# Minibinder mutations against phosphoribosylglycinamide formyltransferase

The target was a bacterial phosphoribosylglycinamide formyltransferase.

Target sequence: MKKIVILFSGDGFNAQNIVQKLHNKECFVACGITNKKDAKGIEKLTSLGIQTKVLQHGGFNSREEFDGKLVEIINSYKPDLVVLSGFMRILSRVFTENIKAINIHPSLLPKFKGTRAIERSFESLDNECGVSVHWVNSELDGGEIIVQKSFLKEQNETLENFSAKIKQIEYEIMPEAILKVLKI

Starting binder, the first reference: SRAEAEAVLERLKARAERARAAGEIDRPQANRIIDQLAELLREQGPESWLAYSEEQLFETFYDLVR

The predicted pose of the binder on its target:
């Protein structure tokens, strides 16, 4: 069975969704790794039987030193794929050149790379919006697209409803992208 | 723009200084945050640097020193 590691920094809703849909069914989620010891995703994953590892901050002199330790921890699990799910650190080439990883971004990449993509998509004149899952490389939100799904804005769309549609699509396409990359 | 990136950098420097003044970090730690933020801006250029949120920029280096 193919093995994955999930990285997260926050609530862990996408990580939880991946585990619920795929773990011990299509692939094995070996570990959830976070940089935040108070991340709510820890409890979500441990309640589903997924071990978590906190890479504690402090004492590192650079991003590269931190990323080197992160890579070491990841490789101890020997994963076939790493999944970034709301992991908020700015990763260095130490990570991006040594780890095979995918990320989910709430826009129709290459549109709206970077921060506030949901809000910028919502505020734009674009009628067609969506979510992309892509390979991680050294360029922010710049790797090859794996899966992308769109929807049309409703007339009188609210940011709340728009964001909910984005989240629903994230839950749908992230597991799809994982299966596609793992050739399952 | 470069001017916009420098304005963001100045706000983040002020945030590091507030953390130092509050006793959350010491002077060497604040200097490391500031130096690494400036280095990242030089490395990536203003457009790429501005694509990160201010919170993401600050927390990446703040967490390192704590």
């Amino acid at each position: 069975m193919k093995k994955i590691v999930i990285l997260f920094s926050g609530d862990g809703f996408n990580a939880q969704n991946i585990v619920q849909k795929l773990h011990n069914k299509e692939c094995f989620v070996a570990c959830g790794i976070t940089n935040k010891k108070d991340a709510k995703g820890i409890e979500k994953l441990t309640s589903l039987g997924i071990q978590t590892k906190v890479l504690q901050h402090g004492g590192f002199n650079s991003r590269e030193e931190f990323d080197g330790k992160l890579v070491e921890i990841i490789n101890s699990y020997k994963p076939d794929l790493v999944v970034l799910s709301g992991f908020m650190r700015i990763l260095s080439r130490v990570f991006t050149e040594n780890i095979k990883a995918i990320n989910i971004h709430p826009s129709l990449l290459p549109k709206f790379k970077g921060t506030r993509a949901i809000e910028r998509s919502f505020e734009s004149l674009d009628n067609e919006c969506g979510v992309s899952v892509h390979w991680v490389n050294s360029e922010l939100d710049g790797g090859e697209i794996i899966v992308q799904k769109s929807f049309l804005k409703e007339q009188n769309e609210t940011l709340e409803n728009f964001s909910a549609k984005i989240k629903q699509i994230e839950y749908e396409i992230m597991p799809e992208a994982i299966l596609k990359v793992l050739k399952i | 723009s470069r001017a916009e990136a420098e304005a963001v950098l100045e706000r983040l420097k002020a945030r590091a200084e507030r953390a130092r003044a509050a006793g959350e970090i010491d002077r060497p730690q604040a200097n490391r945050i500031i130096d690494q933020l400036a280095e990242l801006l030089r490395e990536q250029g203003p457009e790429s640097w501005l694509a990160y949120s201010e919170e993401q920029l600050f927390e990446t280096f703040y967490d390192l020193v704590r």

All structures and binding changes were computed rather than measured, and reflect how a prediction model rated each mutant's interface.

## 1. T60Y

Thr60, on binder helix 4, packed against target Arg63 and Ile90 and hydrogen-bonded with Arg89 and the Ile90 backbone. With T60Y, the mutant was predicted to bind better and became the reference.

The tyrosine kept the Arg63 and Ile90 contacts and traded the Arg89 hydrogen bond for packing. Its ring probably covered this patch more fully, since arginine stems offer nonpolar surface too. The gain came despite binder Glu39 and Glu43 now lying near the like-charged target Glu64.

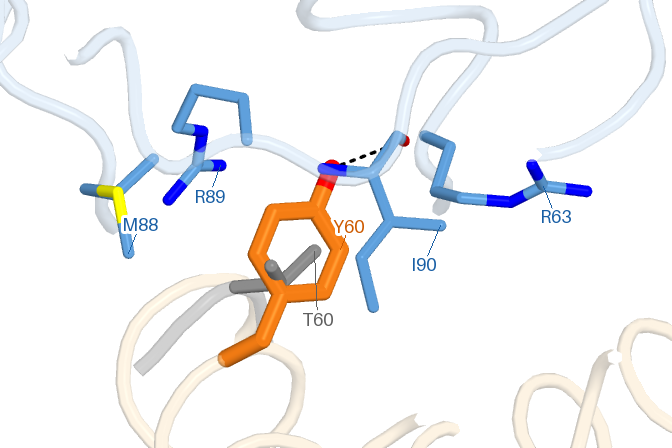
T60Y beside target Arg63, Met88, Arg89 and Ile90, with the old side chain gray, the new one orange and target residues blue. Throughout, dashed lines are the polar contacts of just the one model drawn; some don't hold up in repeat predictions, and the text doesn't count them.

## 2. E39Y + S53Q

Binder Glu39, on helix 2, sat near target Glu64, while the binder's loop residue Ser53 only grazed target Thr115. Computed binding went down sharply, and the pair was dropped.

The binder could no longer be placed with confidence, so contacts could not explain the loss or assign it to either mutation.

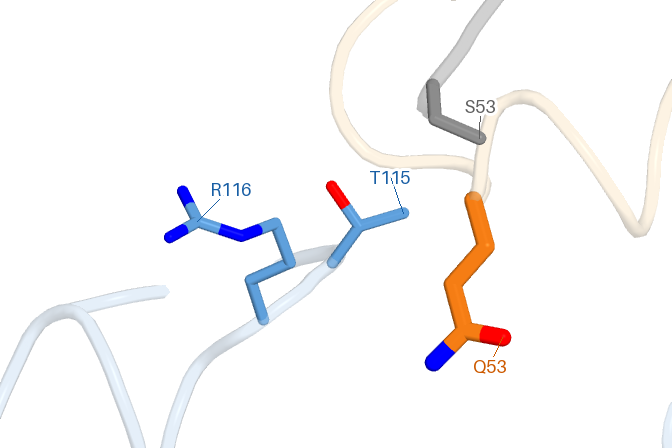
S53Q with target Thr115 and Arg116.

## 3. L40D + E43Y

On binder helix 2, Leu40 rested against target Ile90, and Glu43 formed a salt bridge with target Arg63 close to Glu64. The mutant came out far behind in the prediction, leaving the reference unchanged.

No reliable binding mode emerged. Putting a charge against Ile90 and removing a salt bridge could each have been costly, but their effects were not separated.

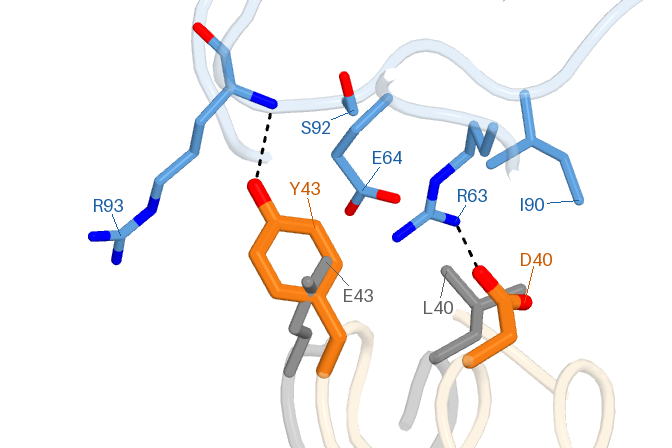
L40D + E43Y with target Arg63, Glu64, Ile90, Ser92 and Arg93.

## 4. A51L

Ala51, on binder helix 3, met the target through a backbone-to-backbone hydrogen bond with Thr115. Predicted affinity rose with A51L, which was carried forward.

Leucine preserved that bond and reached target Lys113 and Leu140, while binder Tyr60 picked up packing against target His57. The longer nonpolar side chain likely helped by covering surface that alanine could not reach.

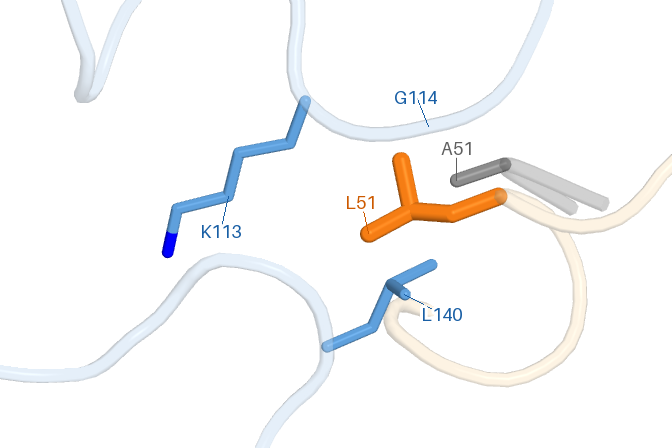
A51L with target Lys113, Gly114 and Leu140.

## 5. S48Q + S53G

Ser48, on binder helix 3, had no stable contact with the target, and binder Ser53 only brushed target Thr115. The pair was predicted to be beneficial, and both mutations entered the reference.

Gln48 hydrogen-bonded to the backbone of target Ser138 and lay against Glu139 and Leu140, although binder Leu51 lost its own Leu140 contact. Gly53 stayed marginal to the interface. Glutamine's reach and polar tip offered a plausible explanation, but the glycine may also have helped by letting the binder loop adjust.

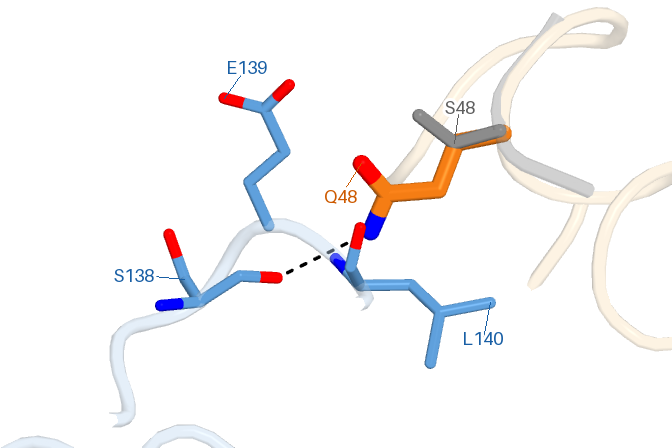
S48Q with target Ser138, Glu139 and Leu140.

## 6. N31D + Y62V

Neither Asn31, on binder helix 2, nor Tyr62, on helix 4, touched the target consistently. The mutations were predicted to be about neutral and were not kept.

The new side chains also stayed out of the interface. Binder Asp63 gained packing against target His57, and both it and binder Leu64 formed backbone hydrogen bonds with target Gly58, without evident benefit.

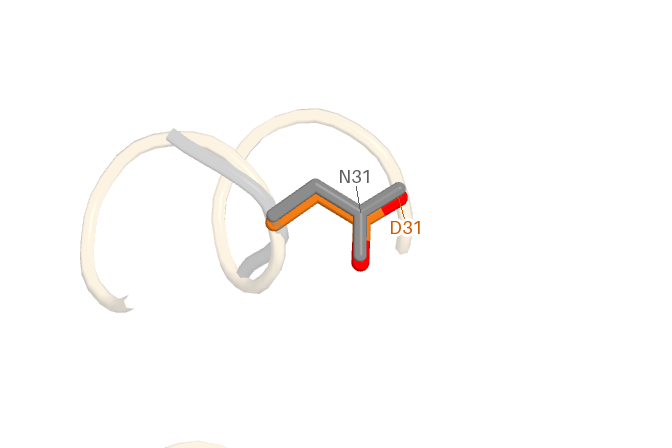
N31D, with no target residue near enough to draw.

## 7. L64Q + R66N

Leu64, on binder helix 4, nestled among target His57, Phe60, Ser62, Arg63 and Phe66, with backbone hydrogen bonds to Gly59 and Phe60. The binder's terminal Arg66 skimmed target Gly58 and Gly59. Predicted affinity fell steeply, and the reference stood.

Gln64 hydrogen-bonded to target Arg89 and the Arg63 backbone but packed only against Ser62, and Asn66 made no lasting contact. Binder Arg32 and Gln36 also lost their packing against target Asn61 and Ser62, respectively. The new polar bonds probably could not replace leucine's fit in a partly aromatic pocket, though R66N may have contributed.

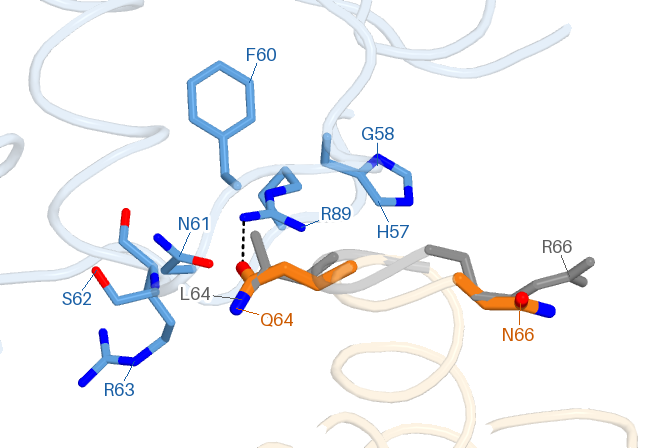
L64Q + R66N with target His57, Phe60, Ser62, Arg63, Arg89 and their neighbors.

## 8. Q48V

Binder Gln48 bonded to the backbone of target Ser138 and packed against Glu139 and Leu140. The Q48V mutant was predicted to bind worse, so glutamine stayed.

Valine made no steady target contact, and new packing of binder Leu57 against target Ile90 did not compensate. Like the original serine, valine was presumably too short to reach the target loop, which supported a role for glutamine in mutant 5.

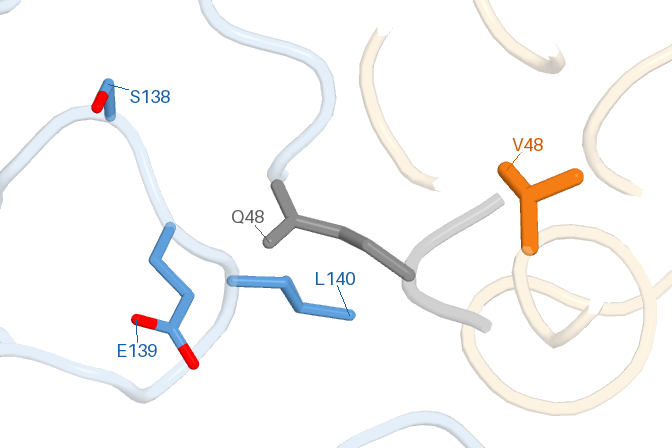
Q48V with target Ser138, Glu139 and Leu140.

## 9. L64P

Binder Leu64 engaged the pocket around target Phe60 through both its side chain and its backbone. L64P was predicted to be strongly deleterious and was discarded.

The binder shifted on the target, leaving Pro64 in only glancing contact with target Gln56. Binder Arg32 and Tyr60 found new hydrogen bonds, but binder Gln48 let go of target Ser138 and Glu139. Proline lacks both leucine's reach and a backbone NH, so it likely disrupted packing and hydrogen bonding together.

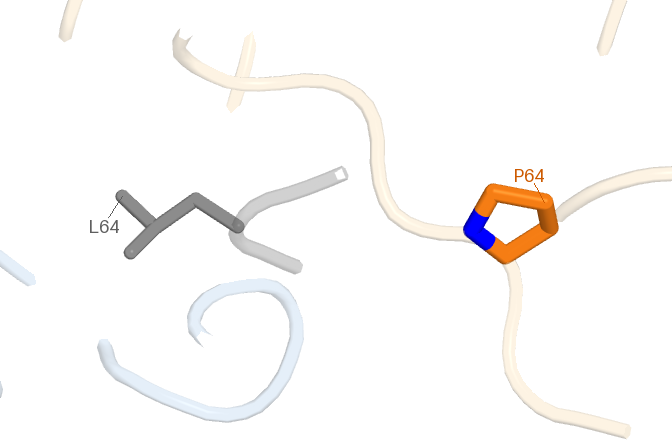
L64P, with the old binder laid onto the new pose and no target residue near enough to draw.

## 10. N31D + L37M

Asn31 and Leu37, both on binder helix 2, had no persistent partners on the target. Computed binding stayed about level, and neither mutation was adopted.

Asp31 and Met37 did not engage the target either. Binder Leu40 gained packing against target Arg63, and binder Asp63 a backbone bond to target Gly58, but as in mutant 6, added contacts did not mean a better prediction.

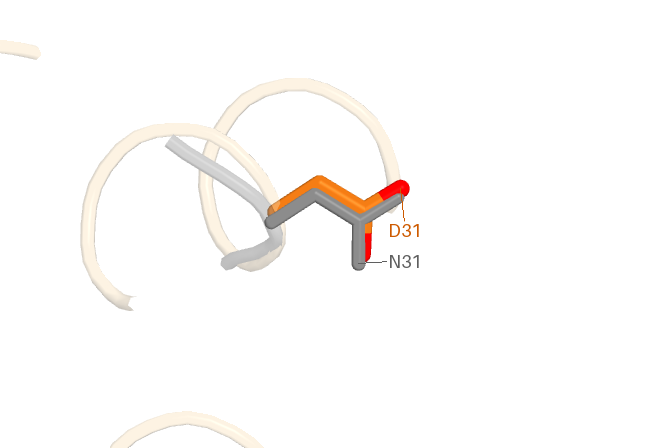
N31D, without any target residue in drawing range.

## 11. L64S + R66K

In the reference, binder Leu64 packed among target His57, Phe60, Phe66 and their neighbors, while binder Arg66 lay lightly against target Gly58 and Gly59. This mutant was predicted to bind much worse and was set aside.

Ser64 only skimmed the target loop from His57 to Phe60, and Lys66 grazed Gly58. Binder Arg32 and Gln36 lost contacts along target Asn61 to Arg63. Since lysine preserved the terminal residue's charge, the small polar serine was the likelier cause, although it was not tested alone.

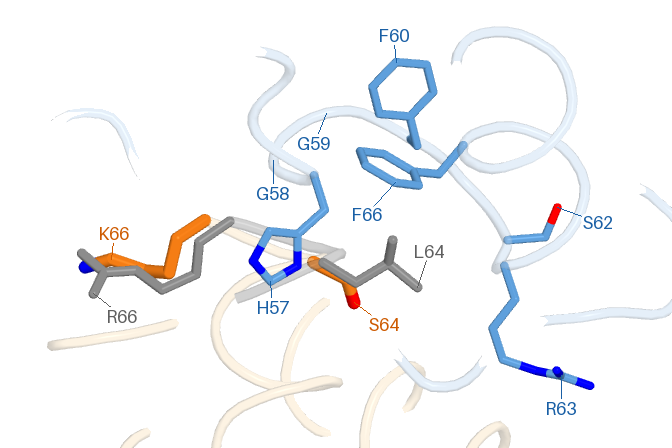
L64S + R66K with target His57 to Phe60, Ser62, Arg63 and Phe66.

## 12. I33A + L37M

Ile33 and Leu37, on binder helix 2, made no regular contact with the target. The mutant came out ahead in the prediction and became the reference.

Neither new residue touched the target steadily, but binder Leu40 gained packing against target Arg63. That contact had also appeared in the neutral mutant 10, which shared L37M, so it did not explain the gain. I33A, alone or together with L37M, may have altered how the binder's helices settled.

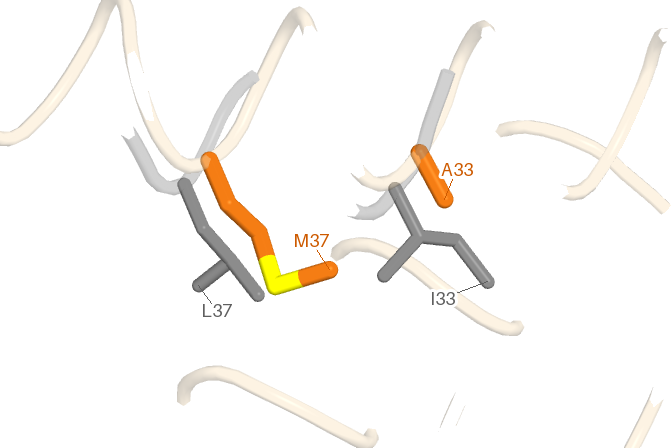
I33A + L37M, with no target residue close enough to show.

## 13. L51Q

Binder Leu51 now lay against target Lys113 and Gly114 and retained its backbone bond to Thr115. Computed binding went down with L51Q, and leucine was kept.

Glutamine held the backbone bond but lost the packing, while binder Tyr60 regained a hydrogen bond to the target Ile90 backbone. Together with A51L, this suggested that the site rewarded nonpolar bulk rather than length alone.

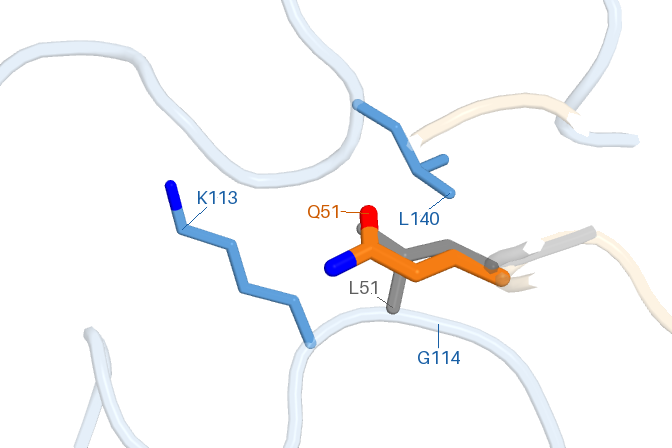
L51Q with target Lys113, Gly114 and Leu140.

## 14. Q44I

Gln44, on binder helix 2, made only faint contact with target Arg63, Leu91 and Ser138. Predicted affinity fell with Q44I, which was not carried forward.

Ile44 had no stable target partner. Binder Leu40 lost target Arg63, and binder Gln48 lost its bond to target Ser138 and its packing on Leu140, which binder Leu51 picked up. The cost was probably indirect, with the branched side chain unsettling nearby interface residues.

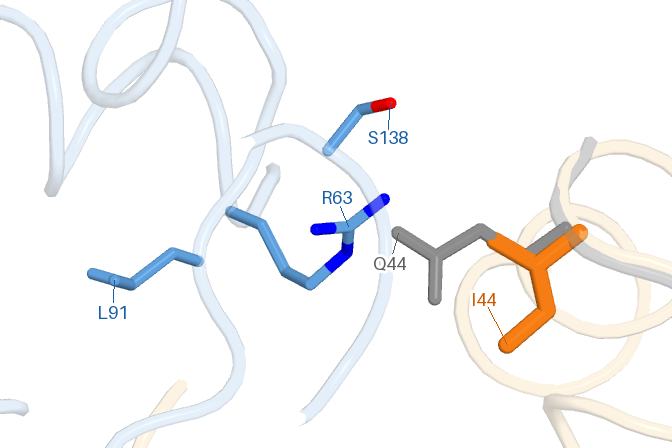
Q44I with target Arg63, Leu91 and Ser138.

## 15. Y60E + L64Q

Binder Tyr60 packed against target His57, Arg63, Met88 and Ile90, and binder Leu64, a helical turn away, against target His57, Phe60, Ser62 and Arg63. The pair came out far behind in the prediction and was rejected.

Glu60 formed a salt bridge with target Arg89 but lost His57 and Met88. Gln64 hydrogen-bonded to target Arg89 and the His57 and Phe60 backbones, yet no longer packed against His57 or Arg63. Binder Arg32 also lost target Asn61. Polar groups must shed water to enter an interface, and the new bonds probably did not repay that cost and the lost packing.

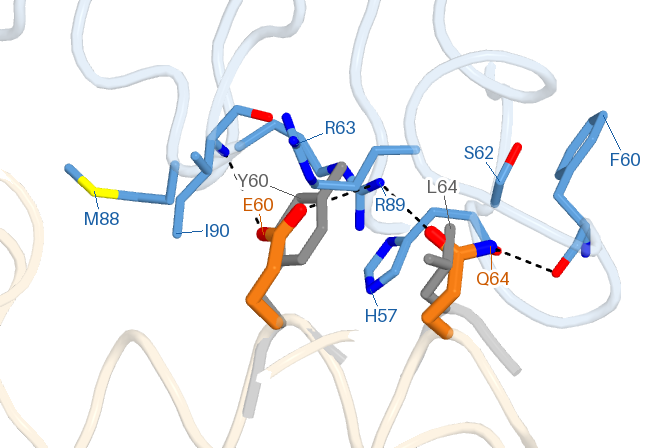
Y60E + L64Q with target His57, Phe60, Ser62, Arg63 and Met88 to Ile90.

## 16. R32L + L64I

Arg32, on binder helix 2, packed against and hydrogen-bonded to target Asn61, while binder Leu64 occupied the adjoining pocket. Computed binding dropped heavily, and the reference was retained.

Leu32 kept the packing without the hydrogen bond. Ile64 contacted only target His57 and Arg63, losing the backbone bonds to Gly59 and Phe60. Binder Gln36 lost its bond to target Arg63, and binder Glu43 its salt bridge to target Arg93. Isoleucine's branching next to the backbone may have fitted poorly, but R32L could share the blame.

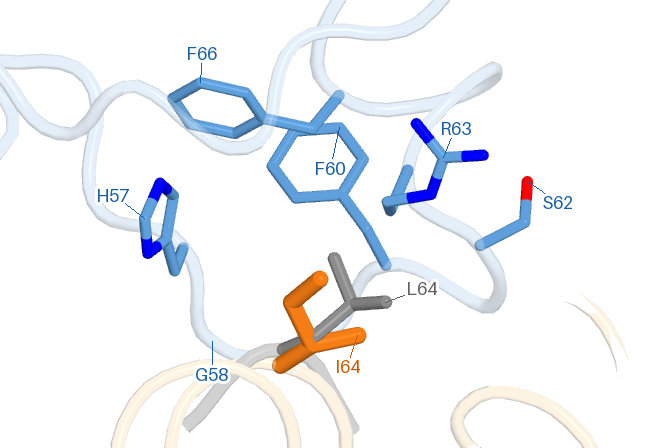
L64I with target His57, Gly58, Phe60, Ser62, Arg63 and Phe66.

## Final design and target preferences

The best design was mutant 12, carrying I33A + L37M + S48Q + A51L + S53G + T60Y. It was predicted to bind far better than the starting binder, with a confidently modelled interface.

Final sequence: SRAEAEAVLERLKARAERARAAGEIDRPQANRAIDQMAELLREQGPEQWLLYGEEQLFEYFYDLVR

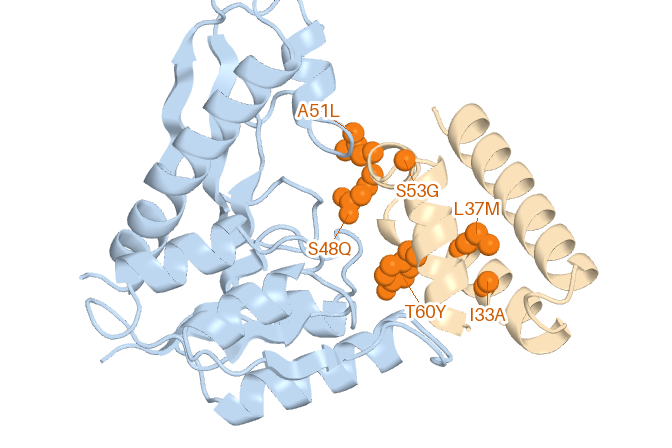
The final complex, with the target pale blue, the binder pale orange and side chains that differ from the start as orange spheres.

The predictions favored two large packing residues on binder helix 4: tyrosine at position 60, against target His57, Arg63, Met88 and Ile90, and leucine at 64, tucked beside target Phe60 with its backbone bonded to that loop. On helix 3, they favored a sizeable nonpolar residue at 51 against target Lys113 and Gly114, and a long hydrogen-bonding glutamine at 48 to reach target Ser138 to Leu140.

On helix 2, the favored design kept Leu40 against target Ile90, Glu43 paired with target Arg63 and Arg93, and Arg32 and Gln36 bonded along target Asn61 to Arg63. Binder Glu59 and Asp63 paired with target Lys36. None of these supporting positions was tested alone, nor were the retained Ala33, Met37 and Gly53.

The predictions disfavored every mutant that replaced binder Leu64, although only proline was tried by itself. They also argued against valine at 48, glutamine at 51, isoleucine at 44, and the pairs E39Y + S53Q and L40D + E43Y. At binder positions 60 and 64, close packing was favored over extra hydrogen bonds or a salt bridge.